The surface that this binder covered on its target, a HEPN domain-containing protein, was a patch of helices and loops, rich in charged side chains, with a few nonpolar and aromatic ones among them.

The target sequence: MIRPYREESLRWLVQAQDEFADADELRRRNRFYLALFHFQQAAEKALKAYLYLTVRSKEEVFTTHSLDDLLQKVRAIDRDFRGLKGARKLDEYAIRSRYPDSLPGRIPSRYFDDPQEAEEAMQLARGVVELVERKIGEIVP

The starting minibinder, 91 residues long: SAEEEVENVERRLRRIERSLELLGSAVARMNEGQMGDILHLAKIILWKLEDVLEDARASENRAQFEELVERKIRNIRAFIAAMEELIREAQ

The two are predicted to dock like this:
Amino acid sequence: MIRPYREESLRWLVQAQDEFADADELRRRNRFYLALFHFQQAAEKALKAYLYLTVRSKEEVFTTHSLDDLLQKVRAIDRDFRGLKGARKLDEYAIRSRYPDSLPGRIPSRYFDDPQEAEEAMQLARGVVELVERKIGEIVP
Amino acid sequence: SAEEEVENVERRLRRIERSLELLGSAVARMNEGQMGDILHLAKIILWKLEDVLEDARASENRAQFEELVERKIRNIRAFIAAMEELIREAQ
Repeated sequence: MIRPYREESLRWLVQAQDEFADADELRRRNRFYLALFHFQQAAEKALKAYLYLTVRSKEEVFTTHSLDDLLQKVRAIDRDFRGLKGARKLDEYAIRSRYPDSLPGRIPSRYFDDPQEAEEAMQLARGVVELVERKIGEIVP
Repeated sequence: SAEEEVENVERRLRRIERSLELLGSAVARMNEGQMGDILHLAKIILWKLEDVLEDARASENRAQFEELVERKIRNIRAFIAAMEELIREAQ
């Protein structure tokens, strides 16, 4: 028998998986500014998918955009998430999008040219999405 | 190699300098609604510095970066404490 909210959790997970794949395609095409943002978004959505399945109170979970906050919440439920703490650094890429004028005289979408940074972000986001996939799979047989 | 480890730390420190530039821009534009972002960015900078310090201490390049990174950590922790106080005073 499917637990309450299983359909919504799975929809968030599919959205996270699709967003990760899109971000990785952007990274491979050297579109790093947008890729970095979407890696953060994919990780955020994956953690929300897990929490939608596992917590009773949804409002606070879905009003936050902080991976640091979400990672603390999932670690309280399942200690296997402790190894993903480094992913909280991705939050800068979501914050960065709110300050497009933080680089006076520069075009943000063209200023970021660090493929190693984007690959590191990809690995962090992949780790989050894959662990959530496994944990949701264990709950929803 | 030792040279690859030094290059890795230098690259990470340059990324941290870019994060500090973003923080400075956010502070320069600060209004009440941006204090949360400023505190959050400062914490992200701290986490990056802590990671660099941990890696430096685990390698043969420890002495080259340790004092610099430790000083930056002390400075950002003081900034975070000041920001947390300001936020608490504002309720």

The binder's first helix ran from target Q116 and E120 toward Y99 and S102, while its second lay along target R88 to Y99. Each design made swaps in the template, meaning the best binder so far. All structures and binding effects here were computed, not measured.

We begin with Q to I at position 34, a binder loop residue that rested against target Y99. Predicted affinity fell relative to the template. The isoleucine could not be placed reliably, so the contacts offered no explanation.

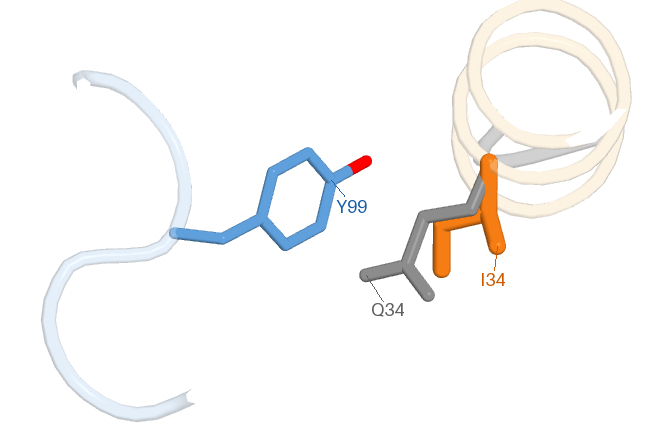
Q to I at position 34 beside target Y99, with the old side chain gray, the new one orange and target residues blue. Dashes in these pictures mark polar contacts in a single prediction; the text follows the consensus of the predictions, so the two can differ.

Next came A to M at position 26, where the first helix touched target Y99. What this did, basically, was boost predicted binding greatly. Methionine reached target I95 as well as Y99, and binder I44 gained contact with target K89. The longer side chain probably covered nonpolar surface beyond alanine's reach. This design became the template.

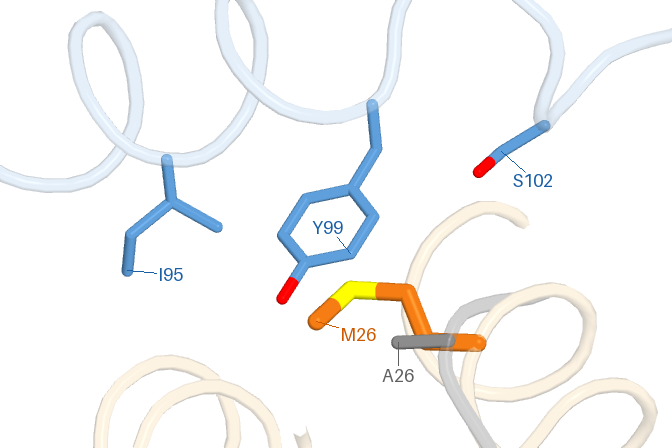
A to M at position 26, with target I95, Y99 and S102.

On the second helix, D to R at position 37 replaced a residue that formed a salt bridge with target R98 and hydrogen-bonded to Y99. Carrying arginine, the binder was expected to attach far less firmly. No dependable pose emerged, but a positive charge facing target R98 plausibly turned attraction into repulsion.

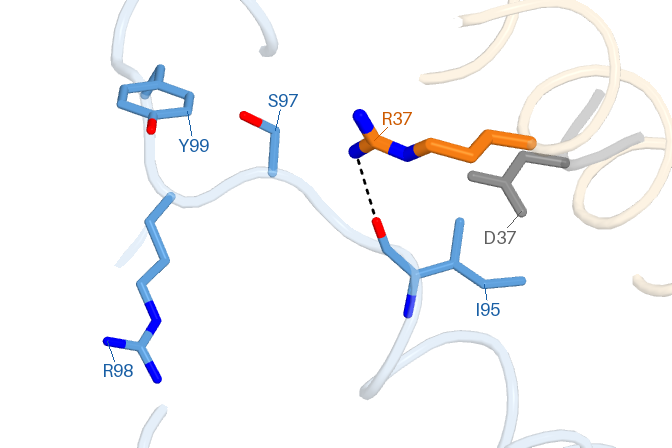
D to R at position 37, with target I95, S97, R98 and Y99.

I to Q at position 44 changed a second-helix residue lying against target K89, D91 and E92. Following the swap, the modelled complex was much less stable. Glutamine kept those neighbours and hydrogen-bonded to the backbone of target R88, while binder K48 sat near the like-charged target R96. The new bond perhaps failed to repay the cost of burying a polar amide.

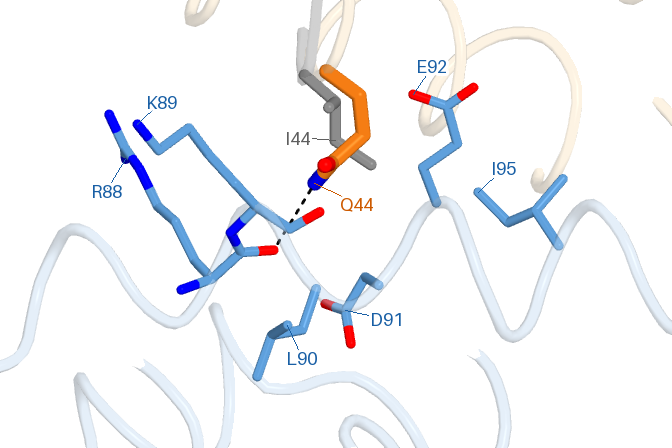
I to Q at position 44, with target R88, K89, D91 and E92.

The next design tested D to E at position 37, lengthening the acid that engaged target R98 and Y99. The result was a looser predicted binder than the template. Glutamate kept both partners and added target I95, but binder I44 lost target K89. Charge alone was apparently insufficient, and reach mattered too.

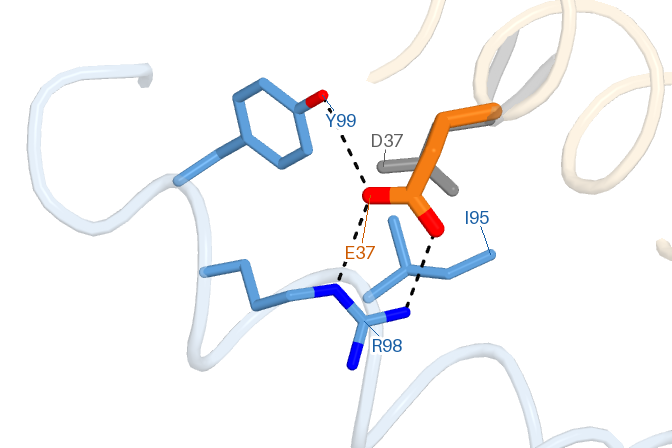
D to E at position 37, with target I95, R98 and Y99.

Then came R to V at position 29, a first-helix arginine with a salt bridge to target D101 and hydrogen bonds to D101 and S102. Computed affinity improved, and V29 joined M26 in the template. Valine made no lasting target contact, leaving the gain unexplained, though exposed salt bridges often contribute little because water competes for them.

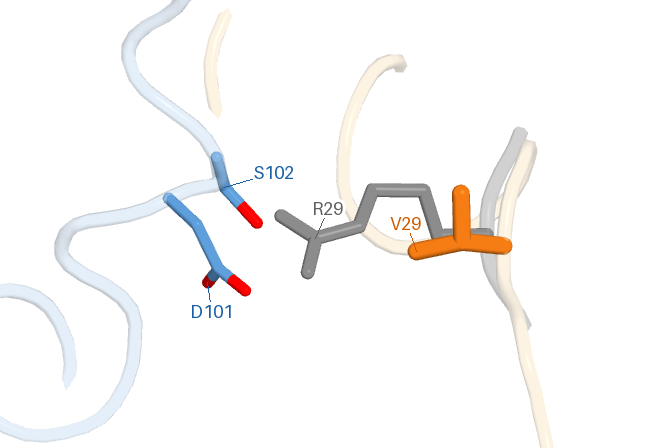
R to V at position 29, with target D101 and S102.

Q to N at position 34 shortened the loop amide touching target Y99. For this variant, predicted affinity stayed about level, and the template was kept. Asparagine still met the tyrosine, suggesting that glutamine's extra length was dispensable.

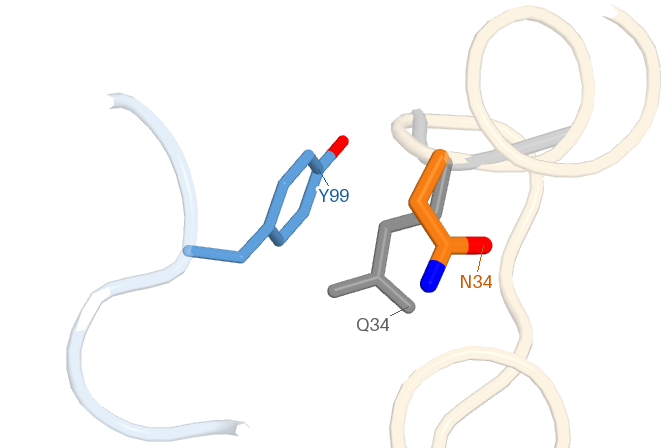
Q to N at position 34, with target Y99.

L to K at position 41 replaced a second-helix leucine nestled against target E92. Its effect was to reduce predicted binding sharply. Lysine found no steady partner despite the nearby acid. Binder L22 gained target L103, but binder M26 and I44 lost target I95 and K89, respectively. The charge probably disturbed a region that relied on close packing.

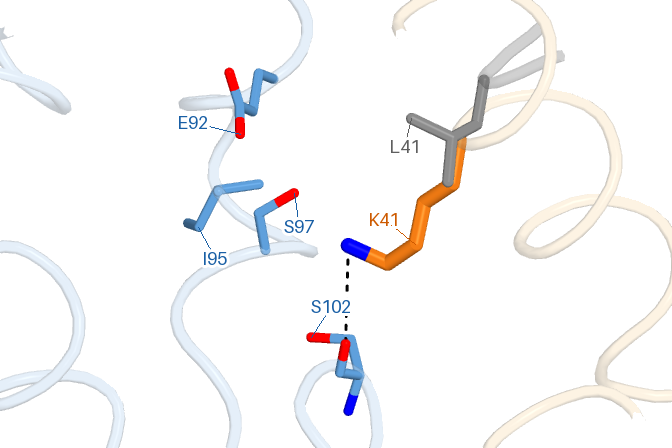
L to K at position 41, with target E92, I95, S97 and S102.

Back at the loop contact with target Y99, the swap was Q to S at position 34. With serine, the binder was predicted to hold about as firmly, leaving the template unchanged. Serine still touched the ring, and binder R18 hydrogen-bonded to the backbone of target Y111. A small side chain seemed sufficient.

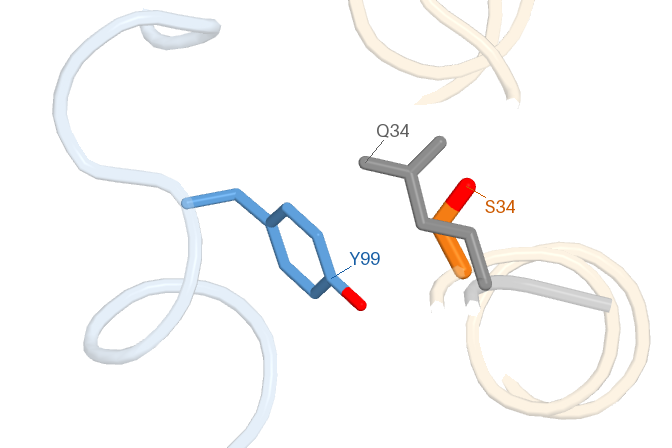
Q to S at position 34, with target Y99.

R to W at position 18 altered a first-helix arginine that lay against target Y111 and F112, paired with E117 and sat near the positive R96. Afterward, the computed complex was less stable. Tryptophan kept target Y111 and made backbone-involving hydrogen bonds with R96 and Y111. Losing the F112 contact and the salt bridge likely outweighed any relief from repulsion.

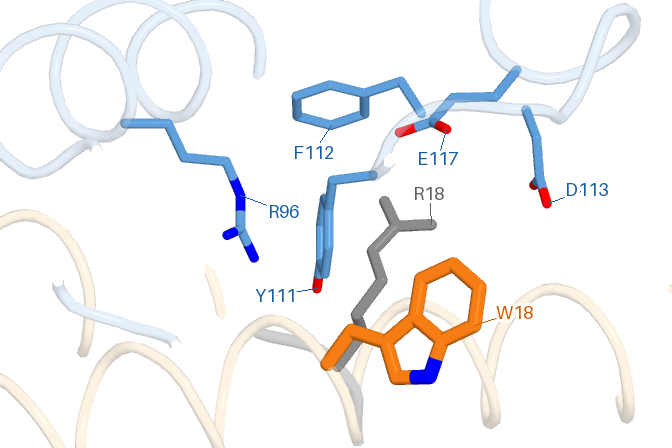
R to W at position 18, with target R96, Y111, F112 and E117.

Q to V at position 34 put a branched, nonpolar residue where glutamine met target Y99. This gave a predicted binder about as tight as the template, which stayed in place. Valine preserved the contact, so polarity appeared unnecessary here. Why the similar isoleucine had fared worse, in an earlier template, remained unclear.

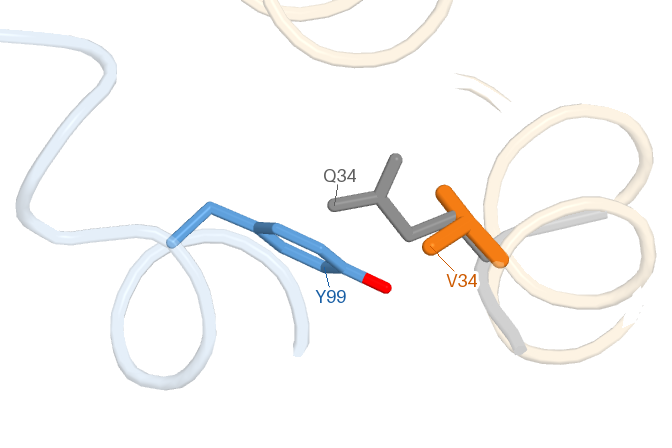
Q to V at position 34, with target Y99.

Next was L to D at position 22, where the first helix leaned on target R96. Modelled affinity worsened. Aspartate kept that contact, touched target L103, hydrogen-bonded to Y111 and formed a salt bridge with R106. Among other shifts, however, binder S25, M26 and H40 lost packing against target S102, I95 and S66, respectively. The new polar links may have come at the expense of the wider fit.

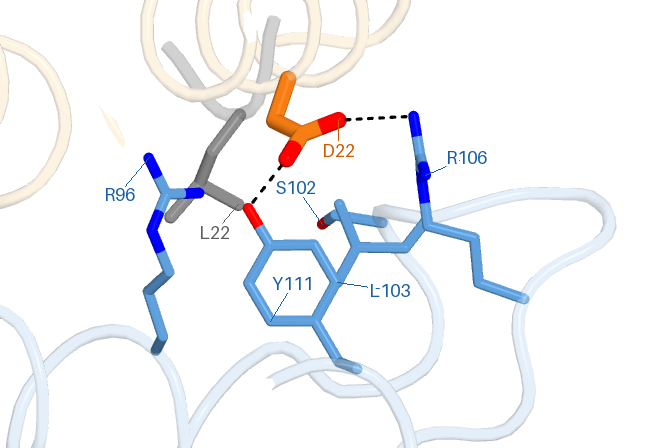
L to D at position 22, with target R96, L103, R106 and Y111.

H to F at position 40 exchanged a second-helix ring that touched target S66, D91 and I95 and hydrogen-bonded to D91. Predicted affinity dropped far below the template's. Phenylalanine kept those neighbours and added target D68, but could not make the hydrogen bond, and binder I44 lost target K89. This acidic spot seemed to need a polar ring.

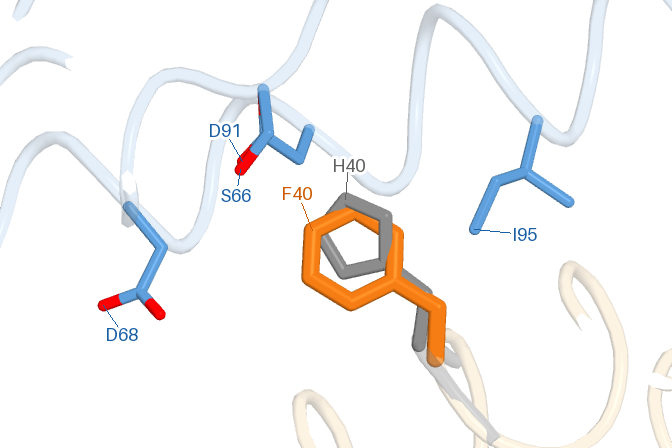
H to F at position 40, with target S66, D68, D91 and I95.

One design combined L to H at position 41 with W to G at position 47. The leucine had touched target E92, and the tryptophan D68 and R88. Together, the swaps cut computed binding severely. Histidine contacted target E92 and I95, while glycine only grazed R88. Lost aromatic packing, added polarity or a less stable second helix could each have contributed.

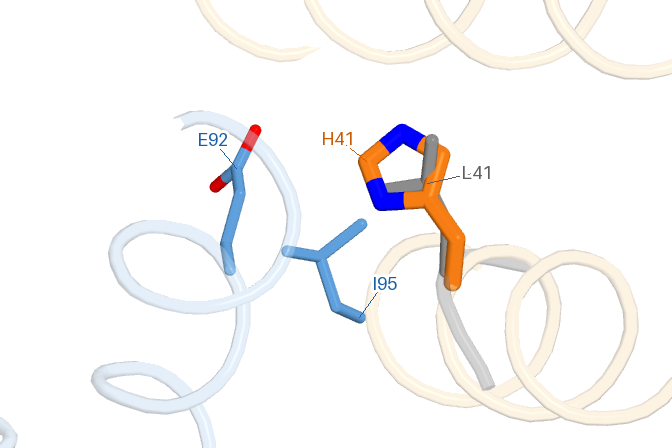
L to H at position 41, with target E92 and I95.

On the first helix, R to H at position 11 accompanied R to E at position 18. The former arginine had hydrogen-bonded to target Q116, and the latter engaged Y111, F112 and E117. Carrying both swaps, the binder was expected to hold far less firmly. Histidine hydrogen-bonded to target D114, and glutamate had only a backbone hydrogen bond with R96. Removing positive charge beside an acidic patch probably hurt, though neither swap was isolated.

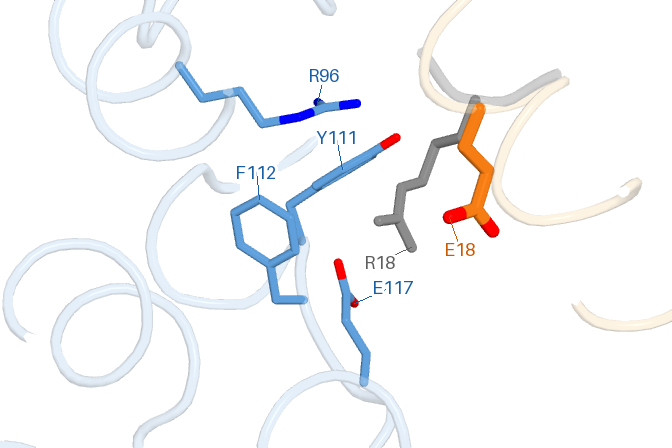
R to E at position 18, with target R96, Y111, F112 and E117.

S to E at position 19 and S to Y at position 25 replaced first-helix serines hydrogen-bonded to target E92 and the S102 backbone, respectively. Following these swaps, the modelled complex was less stable. Glutamate sat near the acidic target E92 and E117, tyrosine merely brushed S102 and P104, and binder M26 lost target I95. Repulsion, bulk or both may have been responsible.

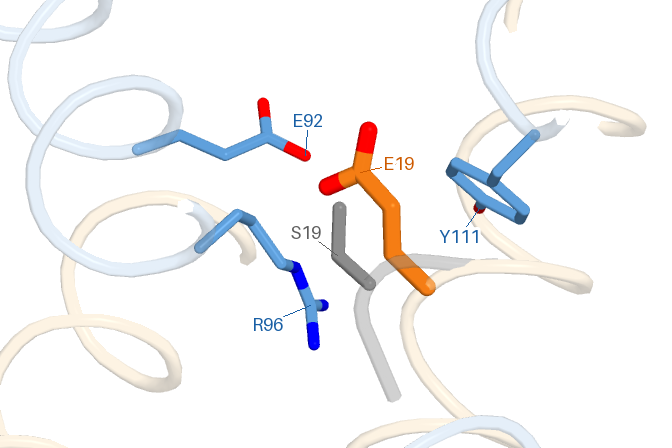
S to E at position 19, with target E92, R96 and Y111.

D to L at position 37 put a nonpolar side chain where aspartate had paired with target R98 and hydrogen-bonded to Y99. The resulting binder was predicted to be much looser than the template. Leucine only rested against target R98, and binder I44 lost target K89. Giving up both the salt bridge and the hydrogen bond was the likely cause.

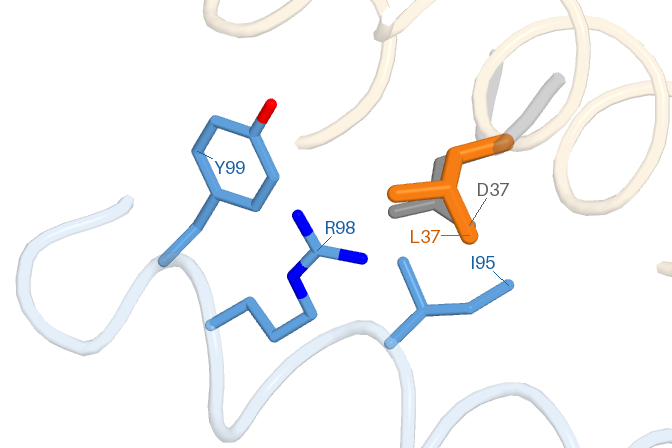
D to L at position 37, with target I95, R98 and Y99.

Another design paired S to G at position 25 with Q to N at position 34, at the contacts with target S102 and Y99. Computed affinity improved, and both swaps were kept. Glycine scarcely met target S102, and asparagine stayed on Y99. Binder L22 gained target L103, and binder R18 hydrogen-bonded to the backbone of target Y111. Since asparagine alone had been about neutral, glycine likely mattered, perhaps by letting the helix settle closer.

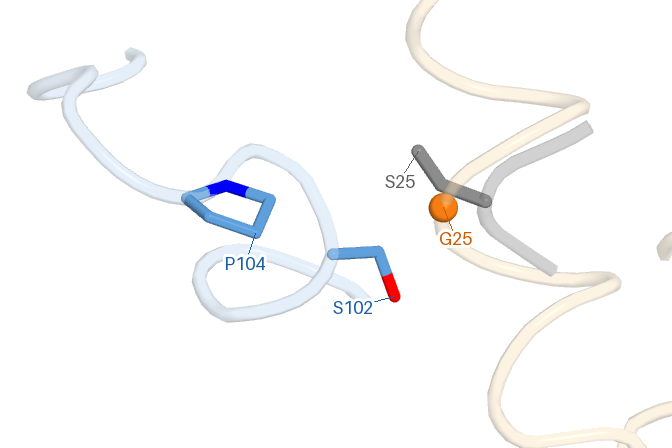
S to G at position 25, with target S102 and P104.

That design, carrying G25, M26, V29 and N34, was the best overall, and was predicted to bind far better than the start.

Its sequence: SAEEEVENVERRLRRIERSLELLGGMVAVMNEGNMGDILHLAKIILWKLEDVLEDARASENRAQFEELVERKIRNIRAFIAAMEELIREAQ

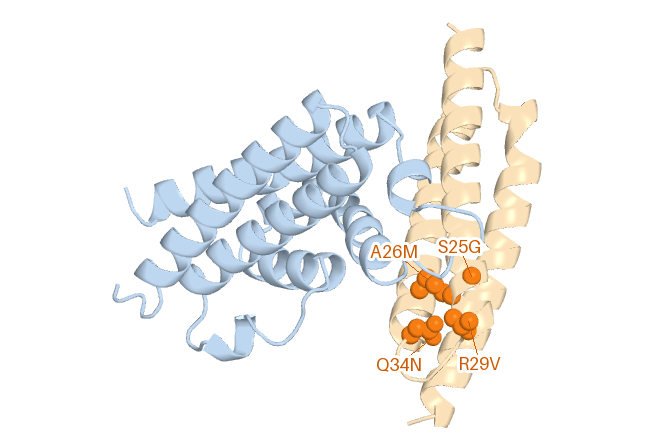
The final complex, with the target pale blue, the binder pale orange and the side chains that differ from the start as orange spheres.

So what did this target want from a binder? The predictions favored a long nonpolar side chain at binder position 26, over target I95 and Y99, and nonpolar residues at binder positions 22, 41 and 44. They also favored specific polar partners: aspartate at 37 for target R98 and Y99, histidine at 40 for target D91, and arginine at 18 beside target Y111. At the edge, binder position 29 did better with valine than arginine, 25 seemed to suit glycine, and 34 accepted several small residues. The things to avoid were charges or amides at the nonpolar positions, a longer, neutral or positive residue at 37, a ring unable to hydrogen-bond at 40 and, probably, acids facing target E92 and E117.